Designing an antibody against a bacterial DUF4248 protein

The target is a bacterial DUF4248 domain-containing protein: MEDFINRSYTKKELGLMYFPESMPRTAVNHLMSWIRRCQPLWDELQEMGYEKTCKSFTPKQVKAIIDNLGEPGY

The starting Fv, numbered sequentially along each chain: VH: QVQLVQSGSELKKPGASVKVSCKASGYTFTDYAIHWVRQAPGQGLEWMGWIITLFGFTTYADDFKGRFVFSLDTSVSTAYLQISSLKAEDTAVYYCARIDYYDDGSSYWGQGTLVTVSS VL: DIVMTQSPLSLPVTPGEPASISCKSSQSLFNSFFGLDYLAWYLQKPGQSPQLLIYWASKRASGVPDRFSGSGSGTDFTLKISRVEAEDVGVYYCKQFRGLSAFGQGTKLEIK

The two are predicted to dock like this:
């Protein structure tokens, strides 16, 4: 098992890590749907400065996602 | 037409290495992960892991961590499986596959590559 | 790890008759957040590469005849063939794709 590296990821990268059996756009849509339905995470990301036009998550946002959704591959 | 074409069969001795190729055509290579699946003679399918072709991120099933390495050459739309320190138990057909459960419910498989390891 | 167990392992069938294959997982494949089961069925015909038949437990893959149907949820899943044809011969695998994927042992379907 490779250790998850907490760094900035694009939405496409992180989406595909969670949903690799899909195209990049579909993976991103699926990841964002999951995030939005997890209200504490969604609120936290917005407080951290999430904007819908961003193509990447910051390391802090990535940590929040992992803490709430678990590491990709589980 | 989506097609995955694998390299030819290999006959190796224990302790050697082998590199199996999987060349994709008919679609944008970086849009889909490539899965690797093993089938030992007379046995069932074993999922080995995948490589996300967009940025080369690899995930291995527990039994395949170590001697098995996935890699890419995106300039030729090709995925590779390298097996080092070959053992007789590595004798199997190795498949690459592109699987999509979310968009269209499809799978595309290479024809398989037989790797035979014997002294 | 999620272990997938199929039964029967060998299934002789008379052409035109139905067939049923069971698949059980050691953990639930149901994702309550998405309302879906991470379960697929594959067929490997003699001398061929595997092909996807069913995904999300019950959705037929493109080009798969409607005589194939999948059902079940959680830990218990069934693949049914309403009328077996000669071209259906091969080994059927269930596969979970919740996280790290895993195949069942396979069920060999043969014509009597």
């Amino acid at each position: 098992m490779e250790d998850f590296i907490n760094r900035s990821y694009t939405k496409k990268e992180l989406g595909l890590m969670y949903f690799p059996e899909s195209m990049p756009r579909t993976a991103v849509n699926h990841l964002m749907s999951w995030i939005r339905r997890c209200q504490p995470l969604w609120d936290e990301l917005q407080e951290m400065g999430y904007e819908k036009t961003c193509k990447s998550f910051t390391p802090k946002q990535v940590k929040a996602i992992i803490d709430n959704l678990g590491e990709p591959g589980y | 037409q989506v097609q995955l074409v694998q390299s030819g069969s290999e006959l190796k001795k224990p302790g050697a290495s082998v590199k199996v190729s999987c060349k994709a055509s008919g679609y944008t290579f970086t849009d889909y992960a490539i899965h690797w699946v093993r089938q030992a003679p007379g046995q069932g399918l074993e999922w080995m892991g995948w490589i996300i072709t967009l940025f080369g991120f690899t995930t291995y099933a527990d039994d395949f961590k170590g001697r098995f390495v996935f890699s890419l050459d995106t300039s030729v739309s090709t995925a590779y499986l390298q097996i080092s320190s070959l053992k007789a138990e590595d004798t199997a057909v190795y498949y690459c596959a592109r699987i999509d459960y979310y968009d269209d419910g499809s799978s595309y498989w290479g024809q398989g590559t037989l790797v035979t390891v014997s002294s | 790890d999620i272990v997938m167990t199929q039964s029967p392992l060998s299934l002789p069938v008379t052409p035109g008759e139905p067939a049923s294959i069971s698949c059980k997982s050691s953990q639930s494949l149901f994702n309550s957040f998405f309302g879906l089961d991470y379960l697929a069925w594959y067929l490997q015909k003699p001398g061929q590469s595997p092909q996807l038949l069913i995904y999300w437990a019950s959705k037929r893959a493109s080009g798969v005849p409607d005589r194939f149907s999948g059902s079940g949820s959680g830990t218990d899943f069934t693949l049914k063939i309403s009328r077996v044809e000669a071209e259906d011969v091969g080994v059927y695998y269930c596969k979970q794709f919740r996280g790290l994927s895993a195949f069942g042992q396979g069920t060999k379907l043969e014509i009597k």

All structures and effects here are computed predictions, and no binding was measured.

1. What happens when the starting sequence takes VH Y32K, F57Y, Y102L and D103E? Prediction: the variant ranks far lower, and the parent sequence stays. No reliable pose emerges. Originally, VH Tyr32 touches target Met23, VH Phe57 touches target Met17, and CDR-H3 residues Tyr102 and Asp103 engage the target between Phe19 and His30. With all four changed, none can be blamed individually.

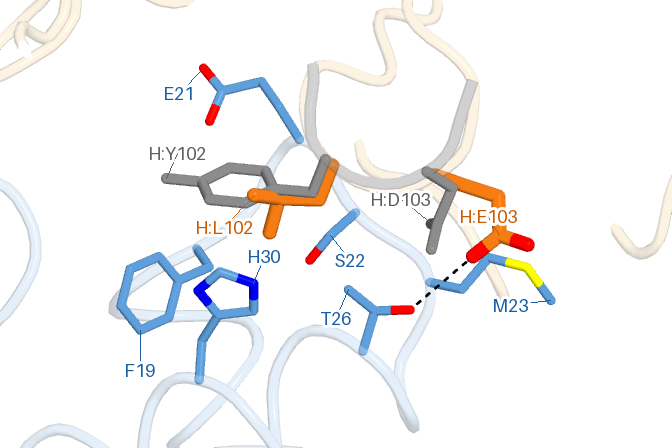
VH Y102L and D103E near target Phe19, Glu21, Met23, Thr26 and His30, with old side chains gray, new ones orange and target residues blue. Each close-up shows one of several predicted models, with close polar atoms joined by dashes; some don't hold up in repeat predictions, and the text doesn't count them.

2. How do VH S106K and VL F33D fare together? Prediction: the rank is essentially unchanged, so neither is kept. VH position 106 has no lasting target contact either way. In CDR-L1, Phe33 lies against target Ser33, Trp34 and Arg37. Aspartate keeps the Trp34 contact and the backbone hydrogen bond to Arg37, and adds a hydrogen bond to Trp34, which may offset the lost ring.

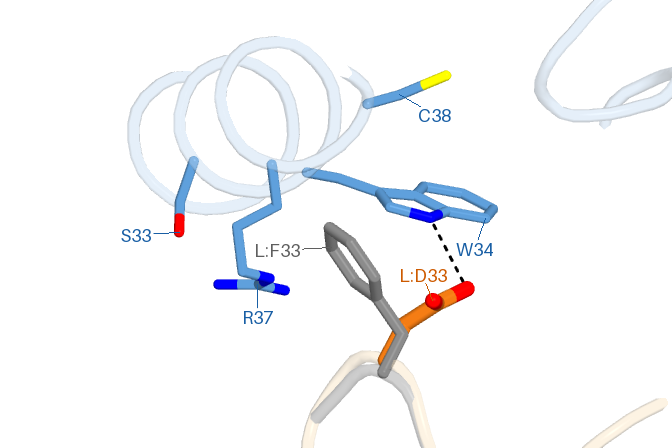
VL F33D beside target Ser33, Trp34 and Arg37.

3. What does VH D103G do in CDR-H3? Prediction: it underperforms in silico and is dropped. VH Asp103 hydrogen-bonds to target Thr26 and the backbone of target Met23, whereas glycine holds no contact. A new backbone bond between VH Tyr102 and target Glu21 apparently cannot make up for the missing carboxylate.

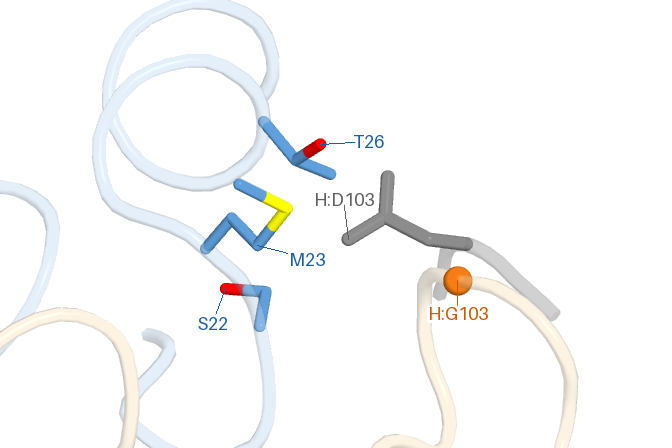
VH D103G beside target Ser22, Met23 and Thr26.

4. What about VH Y102K, one position earlier? Prediction: this swap is expected to impair binding severely and is discarded. VH Tyr102 spans target Phe19, Glu21, Ser22 and His30; with lysine, the complex has no dependable pose. A flexible, charged chain is probably a poor substitute for a broad ring, and the leucine in variant 1 also lacked that ring.

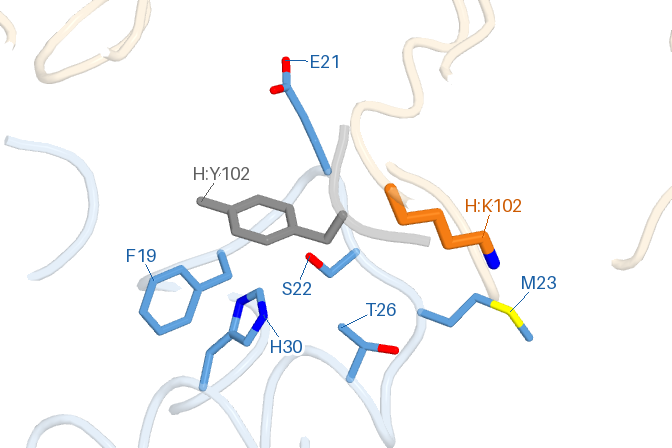
VH Y102K with target Phe19, Glu21, Ser22 and His30.

5. How does the complex respond to VH T30I, D31F, A33Y and L54S? Prediction: it is strongly destabilized in the model, so the parent sequence stands. In CDR-H1, Thr30 makes no lasting contact, Asp31 touches target Pro24, and Ala33 grazes target Pro20. In CDR-H2, Leu54 rests on target Lys12 and Leu16. The variant's pose is uncertain, but the new rings could crowd the interface while serine gives up hydrophobic surface.

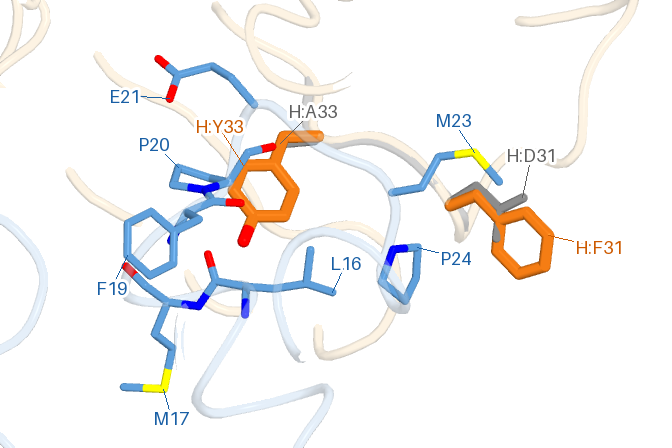
VH A33Y and D31F laid onto the parent's pose, near target Pro20, Met23 and Pro24.

6. What is the effect of VH A33M alone? Prediction: the variant ranks much lower and is set aside. Alanine only brushes target Pro20, yet methionine leaves no trustworthy pose. Together with the tyrosine in variant 5, this suggests little room for a larger side chain.

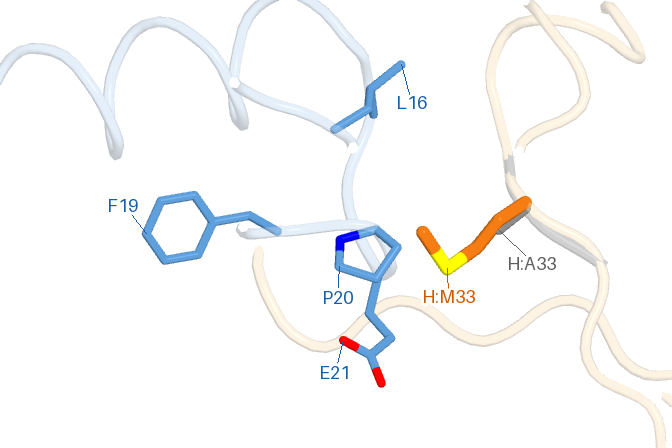
VH A33M laid onto the parent's pose, near target Leu16, Pro20 and Glu21.

7. What follows from VH F55I in CDR-H2? Prediction: it outperforms in silico and becomes the parent sequence. Isoleucine touches target Glu13 and Met17, as phenylalanine did. Elsewhere, VH Asp31 gains a salt bridge to target Lys12, VH His35 hydrogen-bonds to target Glu21, and VH Tyr32 reaches target Ser22, although VH Ile99 leaves Glu21. The compact, branched side chain may let the loops settle more closely.

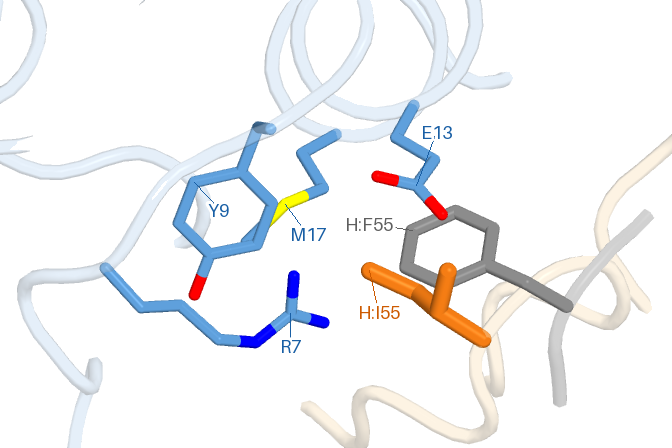
VH F55I beside target Tyr9, Glu13 and Met17.

8. What if VH I55P is paired with VL F34R? Prediction: the pair is expected to impair binding greatly, and neither is kept. In the parent sequence, VH Ile55 meets target Glu13 and Met17, and CDR-L1 Phe34 meets target Phe19 and Trp34. The variant cannot be placed reliably. Proline may distort CDR-H2, arginine may suit the aromatic patch poorly, or both.

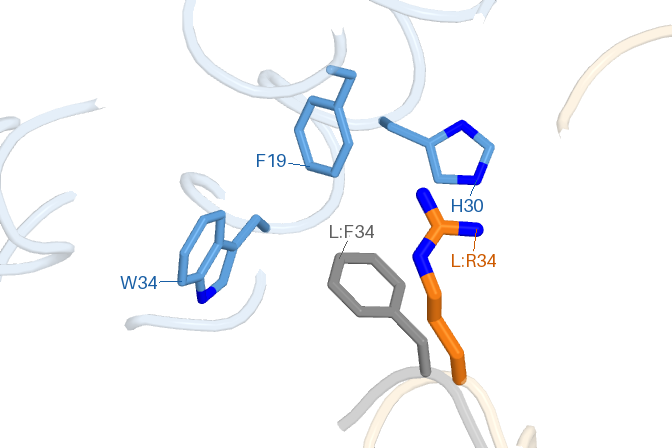
VL F34R laid onto the parent's pose, near target Phe19, His30 and Trp34.

9. Where do VH Y32R and I55G leave the design? Prediction: it ranks far lower, and both swaps are dropped. Arginine preserves tyrosine's contacts with target Ser22 and Met23, but glycine loses target Met17 and only skims Glu13. The salt bridge from VH Asp31 to target Lys12 also disappears. Lost packing at VH position 55 is a plausible cause, though it is not isolated.

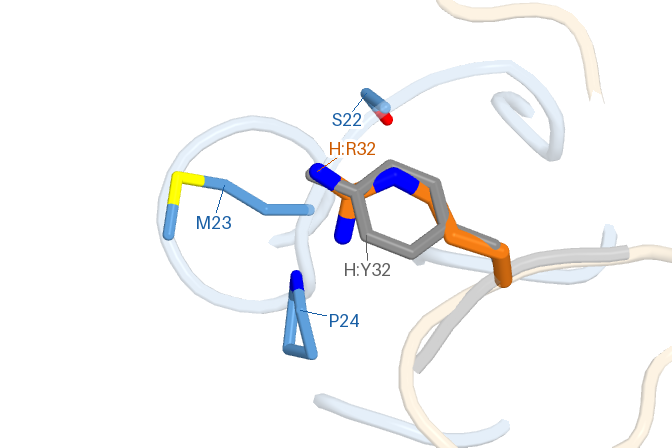
VH Y32R beside target Ser22, Met23 and Pro24.

10. What does VH Y101K do in CDR-H3? Prediction: it underperforms badly in silico and is not retained. Lysine keeps tyrosine's packing and backbone hydrogen bond with target Glu21 and adds a salt bridge to it, while VH Tyr102 loses its own backbone bond to Glu21. The ring may support the loop's shape in a way that pairing charges cannot.

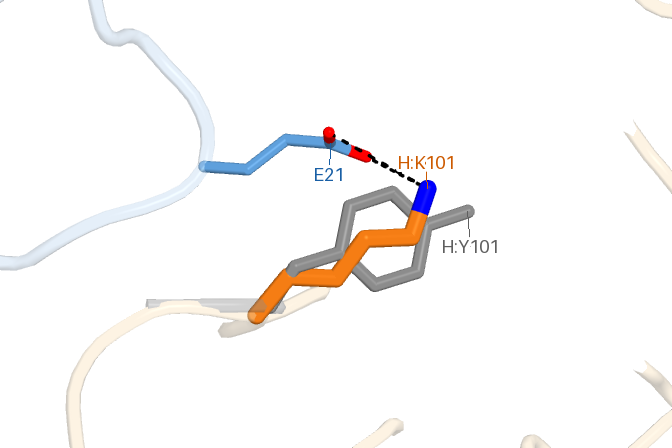
VH Y101K beside target Glu21.

11. How do VH Y32H and F57Y behave together? Prediction: the variant ranks higher, and both swaps enter the parent sequence. VH Phe57 touched only target Met17; tyrosine also reaches target Phe4 and Pro72 and hydrogen-bonds to the Pro72 backbone. VH His32 keeps target Met23 but releases Ser22, and VH His35 loses its hydrogen bond to target Glu21. The added hydroxyl is an appealing explanation, but the swaps share the credit. F57Y also appeared in variant 1, where its companions probably masked any benefit.

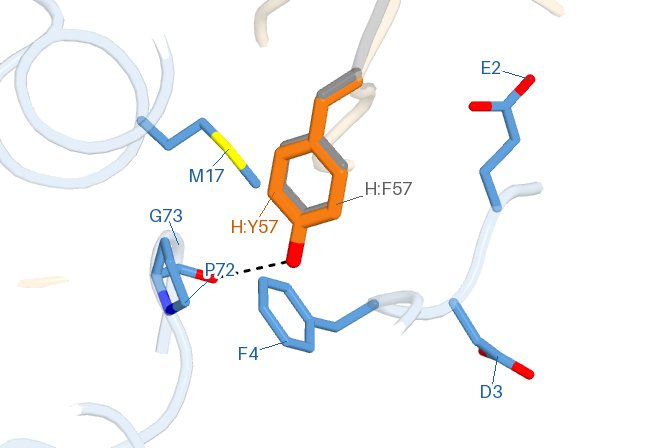
VH F57Y with target Phe4, Met17, Pro72 and Gly73.

12. What comes of VH I55L, D100G, Y101R and D103S? Prediction: the set sharply destabilizes the modelled complex and is discarded. No credible pose remains. Besides altering the VH Ile55 contact with target Glu13 and Met17, it replaces three CDR-H3 residues that hold target Glu21, Ser22, Met23 and Thr26. Variants 3 and 10 make VH positions 103 and 101 likely contributors.

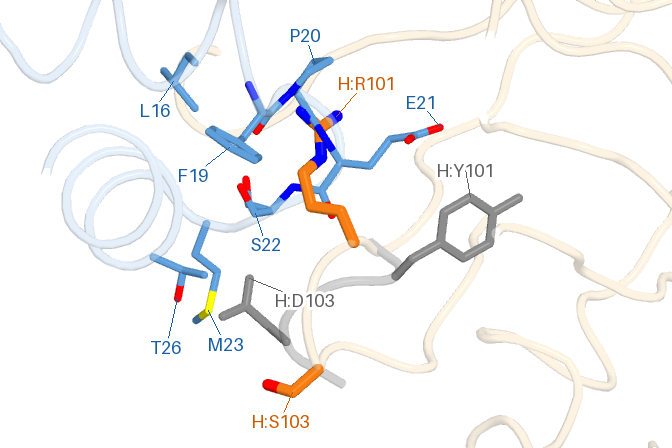
VH Y101R and D103S laid onto the parent's pose, near target Glu21, Ser22, Met23 and Thr26.

13. What happens with VH W50L plus VL N31D, D37N and F97W? Prediction: the combination is expected to improve binding, and all four are carried forward. In CDR-H2, leucine keeps tryptophan's contact with target Pro20 but gives up Glu21, which VH Ile99 touches again. CDR-L1 positions 31 and 37 stay clear of the target, and CDR-L3 position 97 still only grazes target Glu21. These small shifts do not explain the gain or single out a swap.

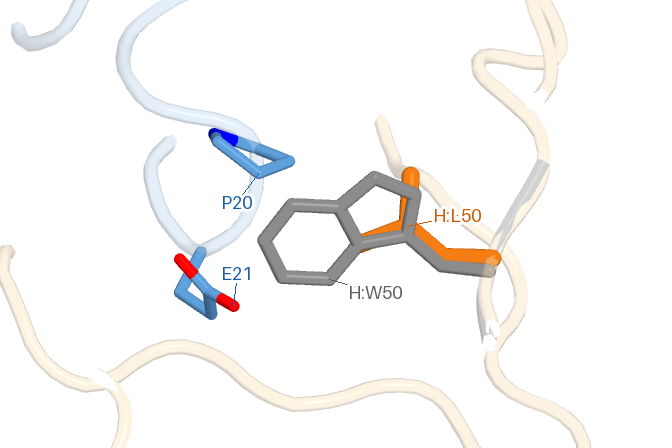
VH W50L beside target Pro20 and Glu21.

14. How do VH T59E and Y101R fare with VL F33Y and F34L? Prediction: they underperform by a wide margin in silico, leaving the parent sequence in place. There are new contacts: VH Glu59 reaches target Tyr74, VH Arg101 forms a salt bridge with target Glu21, and VL Tyr33 hydrogen-bonds to target Ser33. However, VL Leu34 loses phenylalanine's hold on target Phe19 and His30, and the hydrogen bonds to target Pro72 and Arg37 vanish. As in variant 10, a salt bridge from VH position 101 accompanies a lower rank.

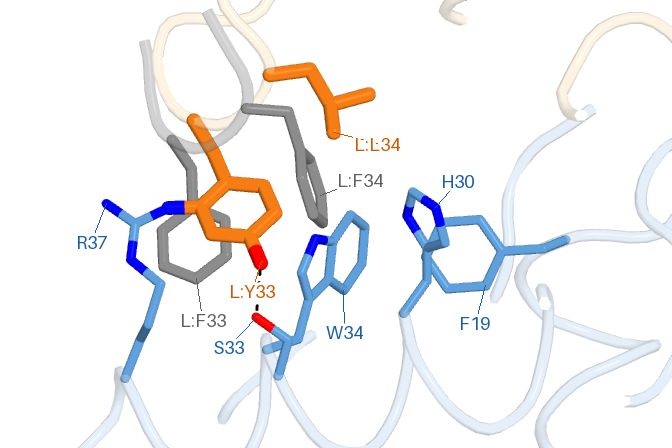
VL F33Y and F34L near target Phe19, His30, Ser33, Trp34 and Arg37.

15. What results from VH D31Y, D103E and S107H with VL F34L? Prediction: the variant ranks far lower and is not adopted. VH Glu103 preserves aspartate's hydrogen bonds, and VH position 107 remains out of contact. VH Tyr31 touches target Met23 and Pro24 but forfeits the salt bridge to Lys12, while VL Leu34 again misses target Phe19 and His30. Either loss could contribute.

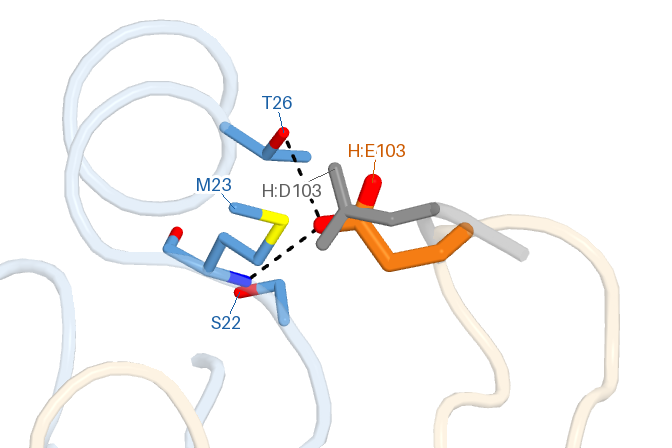
VH D103E beside target Ser22, Met23 and Thr26.

The best design is variant 13, which ranks far higher than the start and has a confidently predicted interface. It carries VH Y32H, W50L, F55I and F57Y with VL N31D, D37N and F97W: VH: QVQLVQSGSELKKPGASVKVSCKASGYTFTDHAIHWVRQAPGQGLEWMGLIITLIGYTTYADDFKGRFVFSLDTSVSTAYLQISSLKAEDTAVYYCARIDYYDDGSSYWGQGTLVTVSS VL: DIVMTQSPLSLPVTPGEPASISCKSSQSLFDSFFGLNYLAWYLQKPGQSPQLLIYWASKRASGVPDRFSGSGSGTDFTLKISRVEAEDVGVYYCKQWRGLSAFGQGTKLEIK

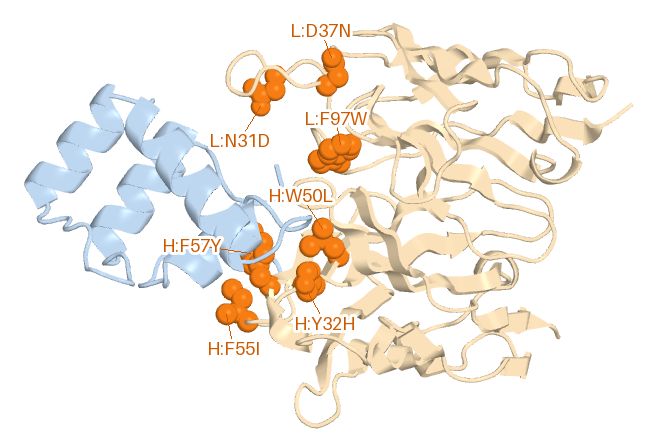
The final complex, with the target pale blue, the binder pale orange and side chains that differ from the start as orange spheres.

The predictions favor a binder whose CDR-H3 grips the target from Phe19 to His30, with rings at VH Tyr101 and Tyr102 and a hydrogen-bonding carboxylate at VH Asp103. Beside target Pro20, they favor a small residue such as VH Ala33, and over target Glu13 and Met17, a compact hydrophobe such as VH Ile55.

Support is less direct, because it comes from combined swaps, for VH Tyr57 bonding to target Pro72, VH Asp31 pairing with target Lys12, and an aromatic VL Phe34 against target Phe19 and His30. VL position 33 appears more tolerant.

The predictions argue against adding bulk at VH position 33, removing the side chain at VH 55 or 103, and trading the CDR-H3 tyrosines for positive charges, even when target Glu21 offers a salt bridge.